The target is a bacterial HTH gntR-type domain-containing protein.

Target sequence: MKLSKSLKDDSASVTHRIYEKIRMAILTGEIPAGERLVELDLAAKMKSSRTPVREALQKIASEGLIYSIPRAGYIVGEMSESEIQDIFEARLAVEQAAARLALERITQEELGELEISLKNSEESVKRGVKDQMIGFDTEFHEILCGASRNQRLIQFGQMLRDHLLKYRIFGLRVSKMARDAVSEHRQIFKALQLKDPEELEHSISKHLENSKQNILILLRNKSMIH

Starting nanobody, numbered sequentially along the chain: EVQLQASGGGLVQAGGSLRLSCAASGSGAIIDSMAWYRQSPGKERELVAKSTEWLVLIADSVKGRFTISNDAAKNTVDLQMNSLKPEDTAVYYCNAKVSDFDFLPYLRDQVWGQGTQVTVSS

This is the structural model for those sequences.
Amino acid sequence: MKLSKSLKDDSASVTHRIYEKIRMAILTGEIPAGERLVELDLAAKMKSSRTPVREALQKIASEGLIYSIPRAGYIVGEMSESEIQDIFEARLAVEQAAARLALERITQEELGELEISLKNSEESVKRGVKDQMIGFDTEFHEILCGASRNQRLIQFGQMLRDHLLKYRIFGLRVSKMARDAVSEHRQIFKALQLKDPEELEHSISKHLENSKQNILILLRNKSMIH
Amino acid sequence: EVQLQASGGGLVQAGGSLRLSCAASGSGAIIDSMAWYRQSPGKERELVAKSTEWLVLIADSVKGRFTISNDAAKNTVDLQMNSLKPEDTAVYYCNAKVSDFDFLPYLRDQVWGQGTQVTVSS
Repeated sequence: MKLSKSLKDDSASVTHRIYEKIRMAILTGEIPAGERLVELDLAAKMKSSRTPVREALQKIASEGLIYSIPRAGYIVGEMSESEIQDIFEARLAVEQAAARLALERITQEELGELEISLKNSEESVKRGVKDQMIGFDTEFHEILCGASRNQRLIQFGQMLRDHLLKYRIFGLRVSKMARDAVSEHRQIFKALQLKDPEELEHSISKHLENSKQNILILLRNKSMIH
Repeated sequence: EVQLQASGGGLVQAGGSLRLSCAASGSGAIIDSMAWYRQSPGKERELVAKSTEWLVLIADSVKGRFTISNDAAKNTVDLQMNSLKPEDTAVYYCNAKVSDFDFLPYLRDQVWGQGTQVTVSS
């Protein structure tokens, strides 16, 4: 990881650090689905009191990543094929709306940033170096959705993509999936450059469908996500 | 609220080096990325380098000459600029994307530092 730090000056910052750590561990699969999370155990591991741990877990639960079991703590949720289908249906609605606004609102500075990111990802794929591919994928989607200037669409798009983070990481380590994703991003970028709403809609739909199929392959073949 | 302080600009001969530094201060926010942009006379502002949790980006025009680095203990991001060319003359700005812990918006704001002039004479 290159940069991911909170500015810290009070007790609310302790809760933020705990929340970020546990949430990212769940999203990346470091804490696997079905794992039980107990406040006292986590407080000991994180060298913290129970209160900020409890607050962090409650917030993570409100995001749908863990669920409470009476008197047993929390359980990390499992990803099913039907949940993947639900997430991609929602992603399509949100990301198409954000992209349509971005087509009207994207600046030359933002197009330049997209192109820099895309060229770097193309070079990485050509060289077979994949350790930063999740970063390029994240940056592409954040710039695109950010150009919508709609904070709700940006937030929802990020939440939906985060739920798939583990699979996005592992998929981008598969050479064919990485090459295809970068090619699909290039097609989306060209539609933005040309201000072509029909091609933008089509290229986003195709990208999301391909991404869904890749994640379904990974889910059905668990050895690929070790 | 996060504030950014940039420093390190100045006048340098072509082929020389400069190091820009950007220090972040404030409270109640998470820094998601830090970046350096520049704006040359008559041109739009462009990304020079960016550091995120997952990657480091360097613009093609400065690749191999500029390096971005960070020091989490000091909350700083530096831009080392080597083999400077007259084309690198610009006002350089540091930028951070920040978010807070507030549930409803994992909203990201951009914070800009004051620009610092870099001038490369031939």

Every structure and every change in binding described here comes from computation, not from measurement.

The first step is F101A, and the modelled interaction stays about the same. In the binder's CDR3 loop, Phe101 rests against the target's Thr15, His16, Tyr19 and Lys59, while alanine reaches only His16. Elsewhere, the binder's Ile30 picks up the target's Ser6, and its Val56 loses a backbone hydrogen bond. The ring seems to contribute less than its contacts suggest. The starting design remains the best design so far.

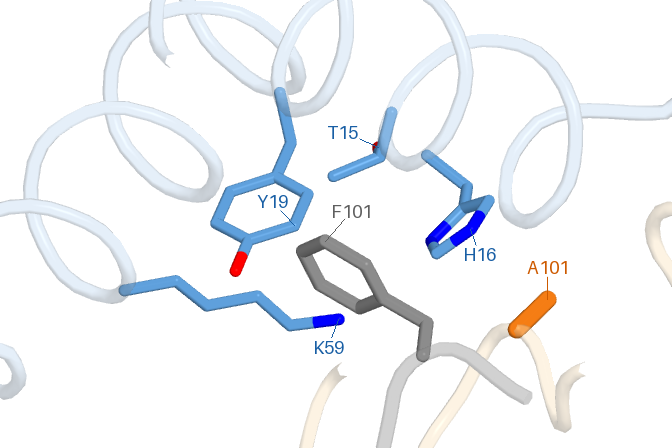
F101A beside the target's Thr15, His16, Tyr19 and Lys59, with the old side chain in gray, the new one in orange and target residues in blue. Here and below, any dashes link polar atoms that lie close in one sampled model; the text goes by what most predictions agree on, which may be fewer bonds.

Next come G26N and I30E, both in CDR1, and the modelled interaction gets much weaker. The binder's Gly26 only grazes the target's Leu7, and its Ile30 lies against the target's Glu20. After the swaps, no reliable binding arrangement emerges. A glutamate beside Glu20 could bring charge repulsion, though the two swaps cannot be judged separately. Neither is kept.

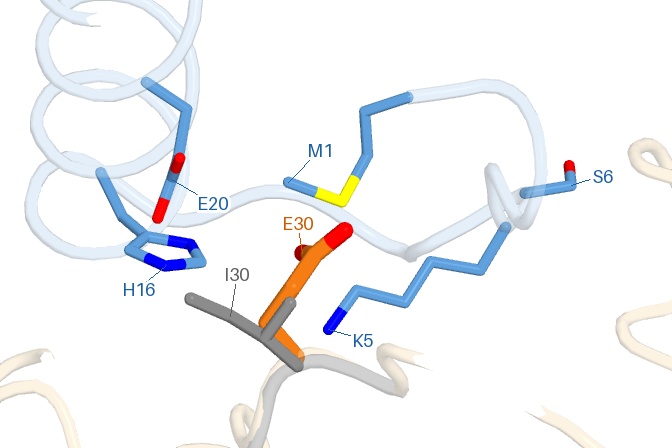
I30E and the surrounding target residues, including His16 and Glu20.

Pairing V56I in CDR2 with L104W in CDR3 strengthens the modelled interaction. Isoleucine keeps the backbone hydrogen bond that valine makes to the target's Gln132. The visible change is at binder position 104, where leucine merely brushes the target's Gln155 and tryptophan settles against its Met159. A broad ring on a flexible, nonpolar methionine is a plausible source of the gain, although Ile56 may help too. Both swaps enter the best design so far.

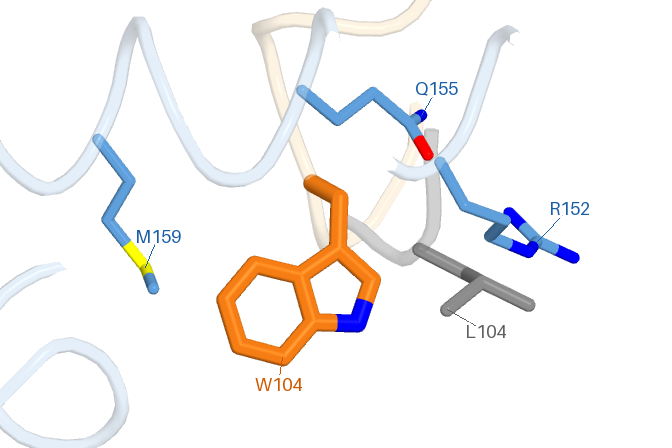
L104W with the target's Arg152, Gln155 and Met159.

S33K, in CDR1, leaves the modelled interaction essentially unchanged. The binder's Ser33 hardly meets the target's Leu3, whereas lysine forms salt bridges with the target's Glu139 and Glu142. Meanwhile the binder's Leu47 loses the target's Ile116. The charges match, but that lost packing and the cost of stripping water from charged groups may cancel the benefit. Serine stays.

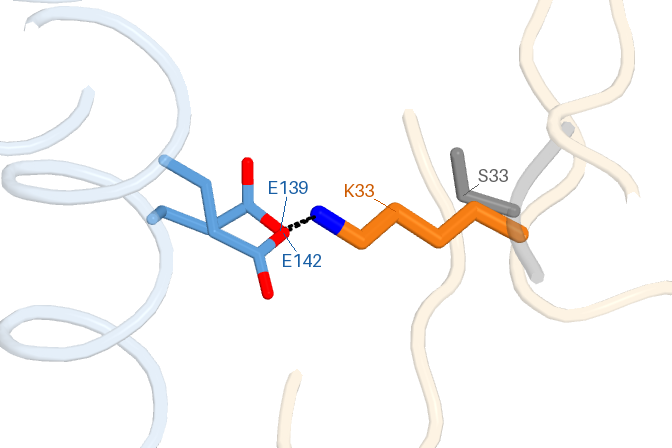
S33K with the target's Glu139 and Glu142.

With K97R and F101W together in CDR3, the modelled interaction gets stronger. The binder's Lys97 only skims the target's Glu142, but arginine lies against it and forms a salt bridge with Glu139. At binder position 101, phenylalanine by now touches just the target's His16, and tryptophan covers Thr15, Tyr19 and Lys59 as well. The binder's Trp54 also gains the target's Ile169, and its Tyr106 hydrogen bonds to Tyr19. Arginine's reach and the larger ring could each contribute, and both are carried forward.

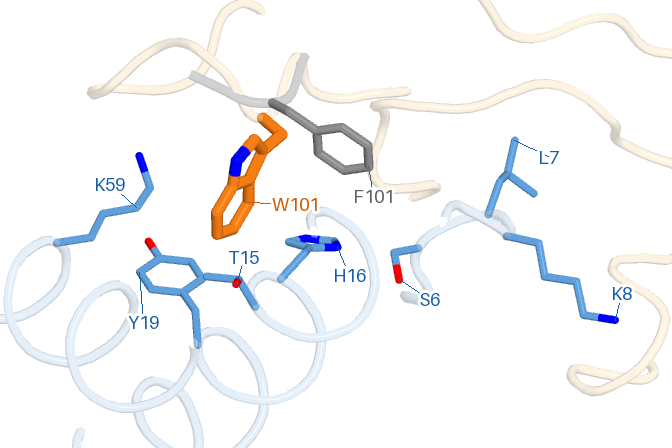
F101W among target residues including Thr15, His16, Tyr19 and Lys59.

The combination of G26I in CDR1 and R108S in CDR3 makes the modelled interaction far weaker. The binder's Gly26 sits at the fringe, near the target's Leu7 and Lys8. Its Arg108 is much more involved, with a salt bridge to the target's Glu142, hydrogen bonds involving Gln151 and Gln158, and packing against Ile154. The variant cannot be placed on the target with confidence. Serine has neither arginine's charge nor its length, which makes it the likelier cause, but both swaps are dropped.

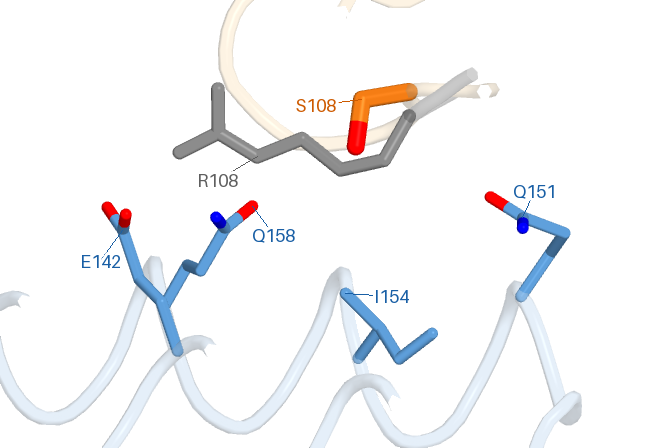
R108S with the target's Glu142, Gln151, Ile154 and Gln158.

L57R in CDR2 and P105I in CDR3 follow, and the modelled interaction weakens sharply. The binder's Leu57 nestles against the target's Ser117, Asn120 and Phe136. Its Pro105 lies on the target's Gln155, Phe156 and Met159, with a backbone hydrogen bond to Gln155. The model finds no dependable fit for the new design. Putting a charge against Phe136 could be costly, as could losing a proline that stiffens the loop. The best design so far keeps both original residues.

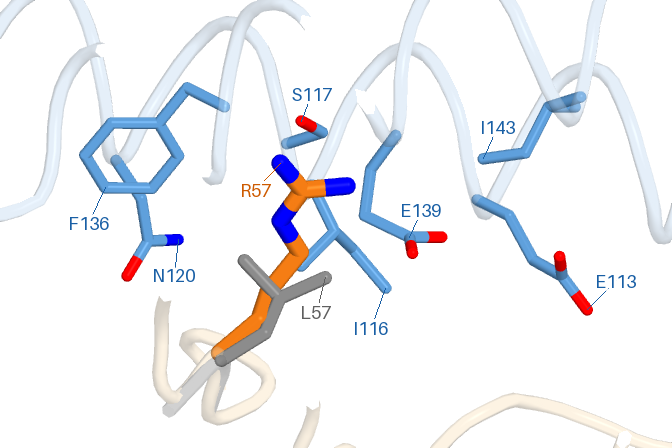
L57R laid onto the earlier design's pose, near target residues including Ser117, Asn120, Phe136 and Glu139.

Two tyrosines in CDR1, G26Y and D32Y, make little difference to the modelled interaction. The binder shifts on the target, and Tyr26 trades glycine's faint contacts for an equally faint one with the target's Arg17. Where the binder's Asp32 grazed the target's Leu3, Tyr32 packs against and hydrogen bonds to Glu20. However, the binder's Arg97 loses its salt bridge, and its Ile31 and Asn75 leave the target's Leu7. Gains and losses appear to balance, and the pair is set aside. Evidently binder position 26 need not be glycine, at least alongside Tyr32.

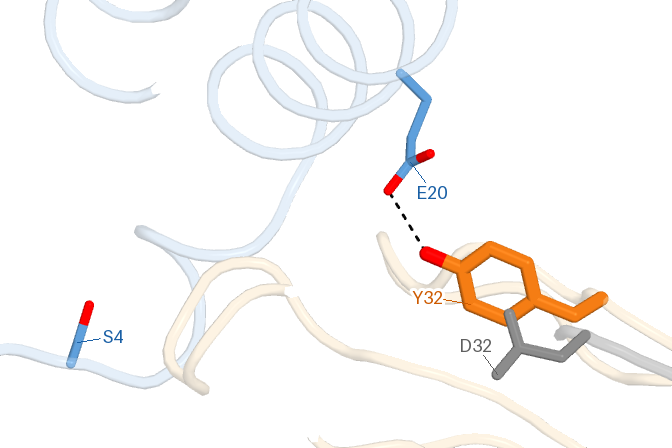
D32Y with the target's Ser4 and Glu20.

Shortening a CDR2 side chain with L55V gives a stronger modelled interaction. Leucine contacts the target's Gln132, Gly135, Phe136 and Glu139. Valine keeps all but Glu139, which the binder's Leu57 takes over. Some contacts disappear, including the backbone hydrogen bond from the binder's Ile56 to Gln132, so the contacts alone do not explain the gain. A compact side chain may simply sit more comfortably on the helix around Gly135. Val55 joins the best design so far.

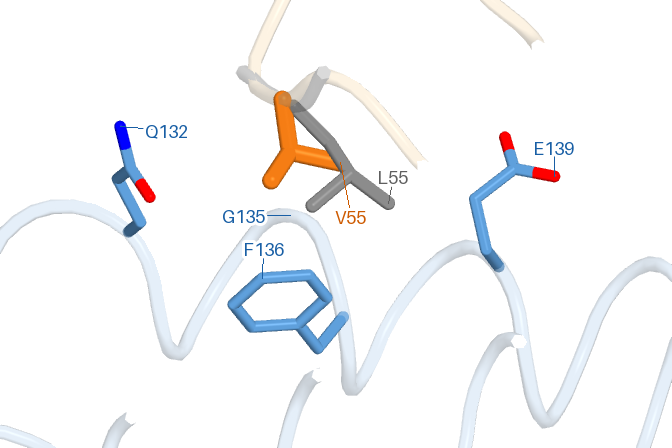
L55V with the target's Gln132, Gly135, Phe136 and Glu139.

After D102E, in CDR3, the modelled interaction is much as before. Neither acidic side chain holds a lasting contact with the target, so the extra length probably has nothing to act on. The binder's Ser27 gains the target's Lys8 and its Arg108 hydrogen bonds to the target's Gln158, without a clear benefit. Aspartate is retained.

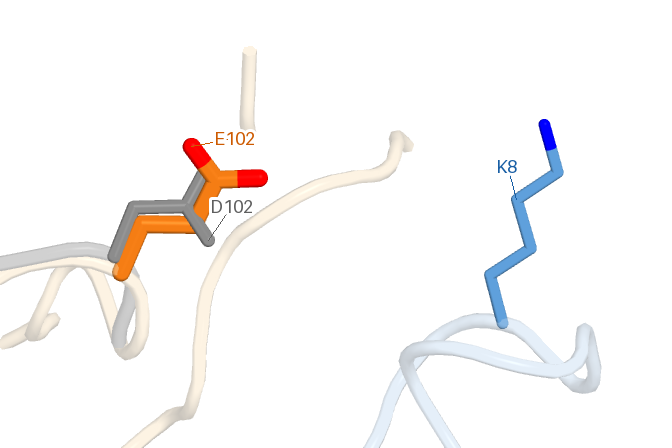
D102E with the target's Lys8.

S33Q in CDR1 with L57M in CDR2 weakens the modelled interaction. Unlike serine, the binder's Gln33 hydrogen bonds to the target's Glu139. Met57 keeps leucine's contacts with the target's Ser117, Phe136 and Glu139 and adds Ile116. Their neighbours fare worse: the binder's Arg97 loses its salt bridge to Glu139, Ile58 its backbone hydrogen bond to the target's Asn120, and Ala59 its packing on Ile116. The longer side chains may be displacing more useful partners. Neither swap is adopted.

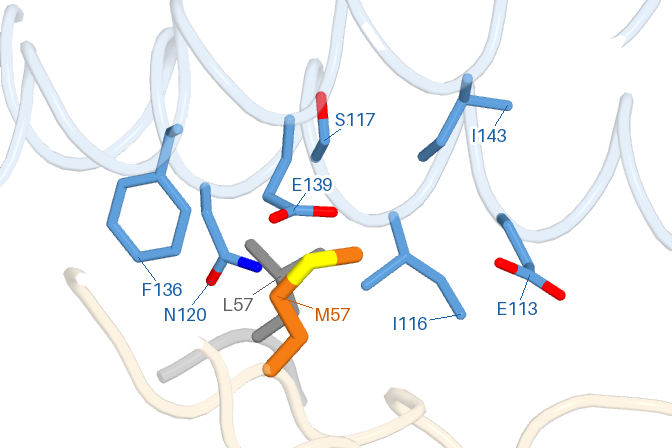
L57M among target residues including Ile116, Ser117, Phe136 and Glu139.

The modelled interaction holds roughly level with S51F in CDR2 and D100P in CDR3. Phenylalanine turns serine's glancing contact with the target's Leu3 into real packing, but the binder's Met34 loses that same leucine. Binder position 100 has no persistent partner before or after. The binder's Pro105 also gives up the target's Phe156 and its hydrogen bond to Gln155. This looks like an exchange of contacts, and the best design so far stands.

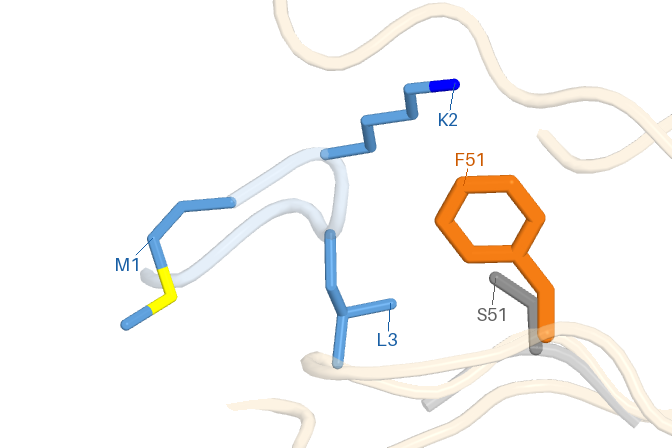
S51F with the target's Met1, Lys2 and Leu3.

G28R, in CDR1, neither strengthens nor weakens the modelled interaction appreciably. The binder's Gly28 has no regular partner, and arginine only brushes the target's Ala12, while the binder's Pro105 slips off the target's Phe156. The new charge finds no salt bridge and probably stays mostly in solvent. It is not kept.

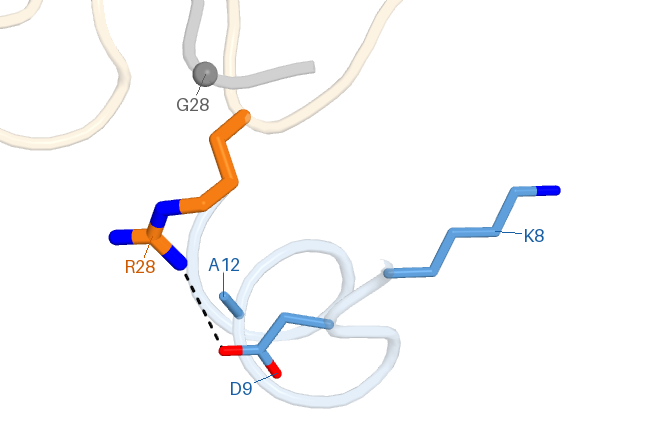
G28R with the target's Lys8, Asp9 and Ala12.

Trying S27I in CDR1 with E53D in CDR2 yields about the same modelled interaction. The binder's Ile27 rests on the target's Asp9, where serine skimmed Leu7 and Lys8. Its Asp53 loses even the slight contact that glutamate has with the target's Met1 and Met24. The binder's Val2, Ile31 and Met34 also let go of the target's Leu7 and Leu3, which suggests that this N-terminal stretch offers little grip. Both swaps are left behind.

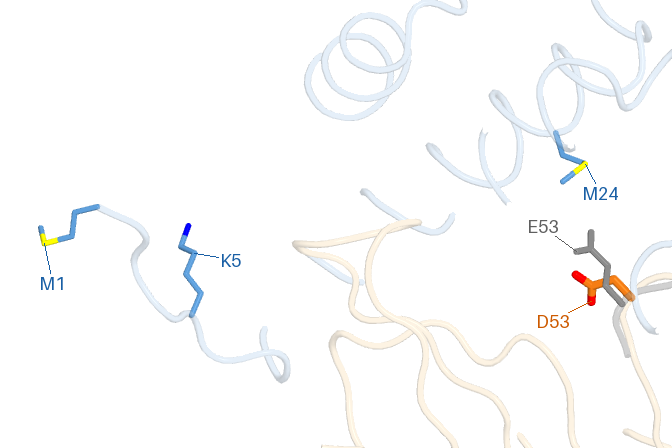
E53D with the target's Met1, Lys5 and Met24.

When I56R in CDR2 is combined with R97G in CDR3, the modelled interaction becomes much weaker. The binder's Ile56 is only lightly in touch with the target's Asn120 and Phe136, but its Arg97 engages both Glu139 and Glu142. No trustworthy complex is predicted afterwards. Glycine removes that charge pairing and may loosen the base of the loop, although Arg56 could also be responsible. Ile56 and Arg97 stay.

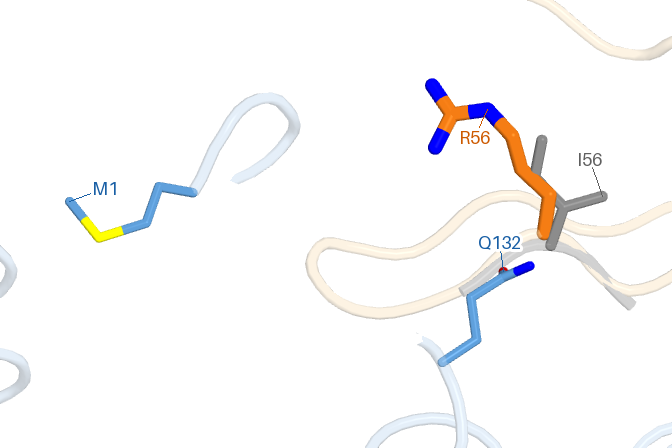
I56R with the target's Met1 and Gln132.

W101D, in CDR3, produces a weaker modelled interaction. Tryptophan lies against the target's His16, Tyr19 and Lys59, while aspartate keeps no stable contact. The binder's Arg97, Trp104 and Pro105 also lose packing on the target's Glu142, Glu63 and Gln155, respectively. Since alanine was tolerated here in the starting design, lost size may not be the whole reason. A small, charged group probably prefers water to this patch and may unsettle the loop. Tryptophan remains.

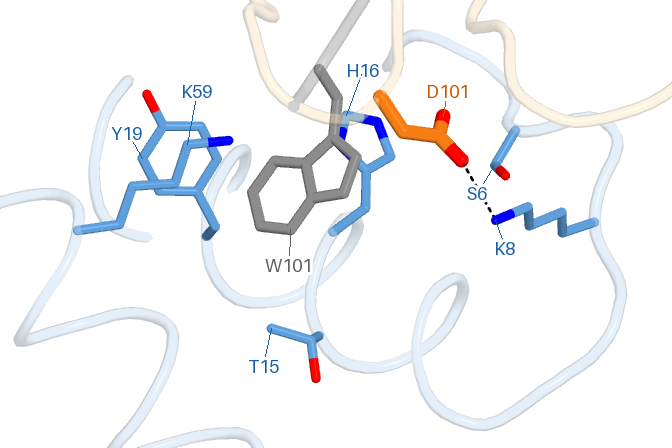
W101D among target residues including Thr15, His16, Tyr19 and Lys59.

Reversing a charge in CDR2 with E53R makes the modelled interaction stronger. Glutamate only grazes the target's Met1 and Met24, whereas arginine packs against Met24. The binder's Tyr37 regains the target's Glu113 and its Arg108 packs on Gln158, while contacts with the target's Leu3 and Leu7 are lost. No new salt bridge appears, so the gain may come from arginine's long side chain lying along the methionine, something the short aspartate did not do. The swap is kept.

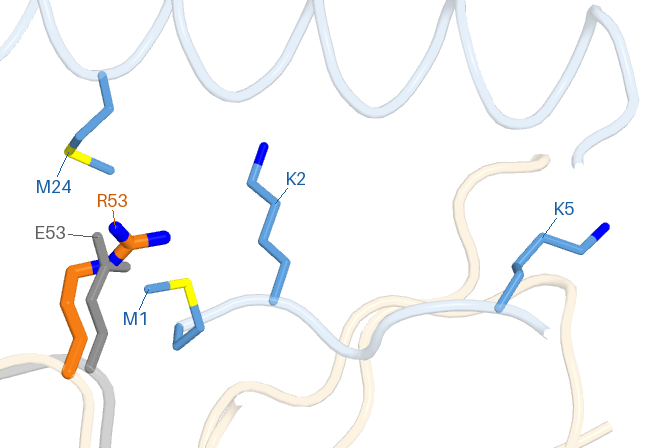
E53R with the target's Met1, Lys2, Lys5 and Met24.

The best design overall carries E53R, L55V, V56I, K97R, F101W and L104W. Its modelled interaction is much stronger than the starting design's, and its interface is predicted with confidence.

Final sequence: EVQLQASGGGLVQAGGSLRLSCAASGSGAIIDSMAWYRQSPGKERELVAKSTRWVILIADSVKGRFTISNDAAKNTVDLQMNSLKPEDTAVYYCNARVSDWDFWPYLRDQVWGQGTQVTVSS

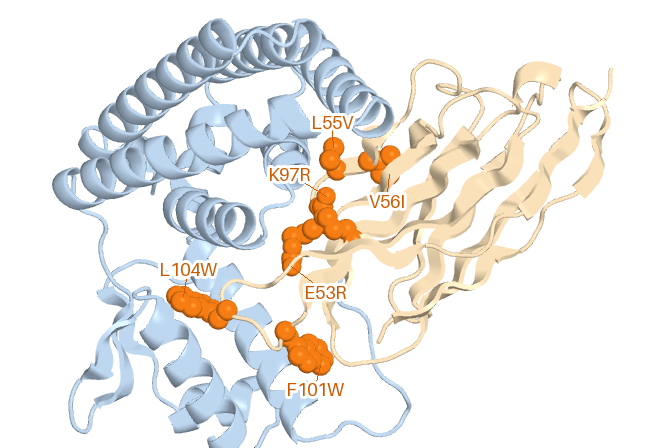
The whole final complex, with the target in pale blue, the binder in pale orange and the side chains that differ from the start as orange spheres.

For this target, the predictions favor positive charge facing its glutamates. The binder's Lys50 and Arg97 pair with the target's Glu139, and its Arg108 with Glu142, though an additional lysine at position 33 brings no gain. The framework helps too, with the binder's Arg45 on the target's Glu109, Tyr37 on Glu113, Asp60 on Lys119 and Lys63 on Glu123.

In CDR2, the predictions favor close nonpolar packing: the binder's Trp54, a compact Val55 and Leu57 around the target's Ile134, Gly135 and Phe136, plus a long Arg53 on Met24. In CDR3, they favor the binder's Trp101 against the target's His16, and Trp104 and Pro105 around its Met159, though each tryptophan arrived with a second swap.

They argue against aspartate at binder position 101. Less certainly, because these swaps came in pairs, they argue against removing the binder's Arg97, Arg108 or Pro105, placing an acid at position 30, or putting arginine at 56 or 57. Extra contacts with the target's N-terminal stretch, or ones that displace an existing partner, are predicted to add little.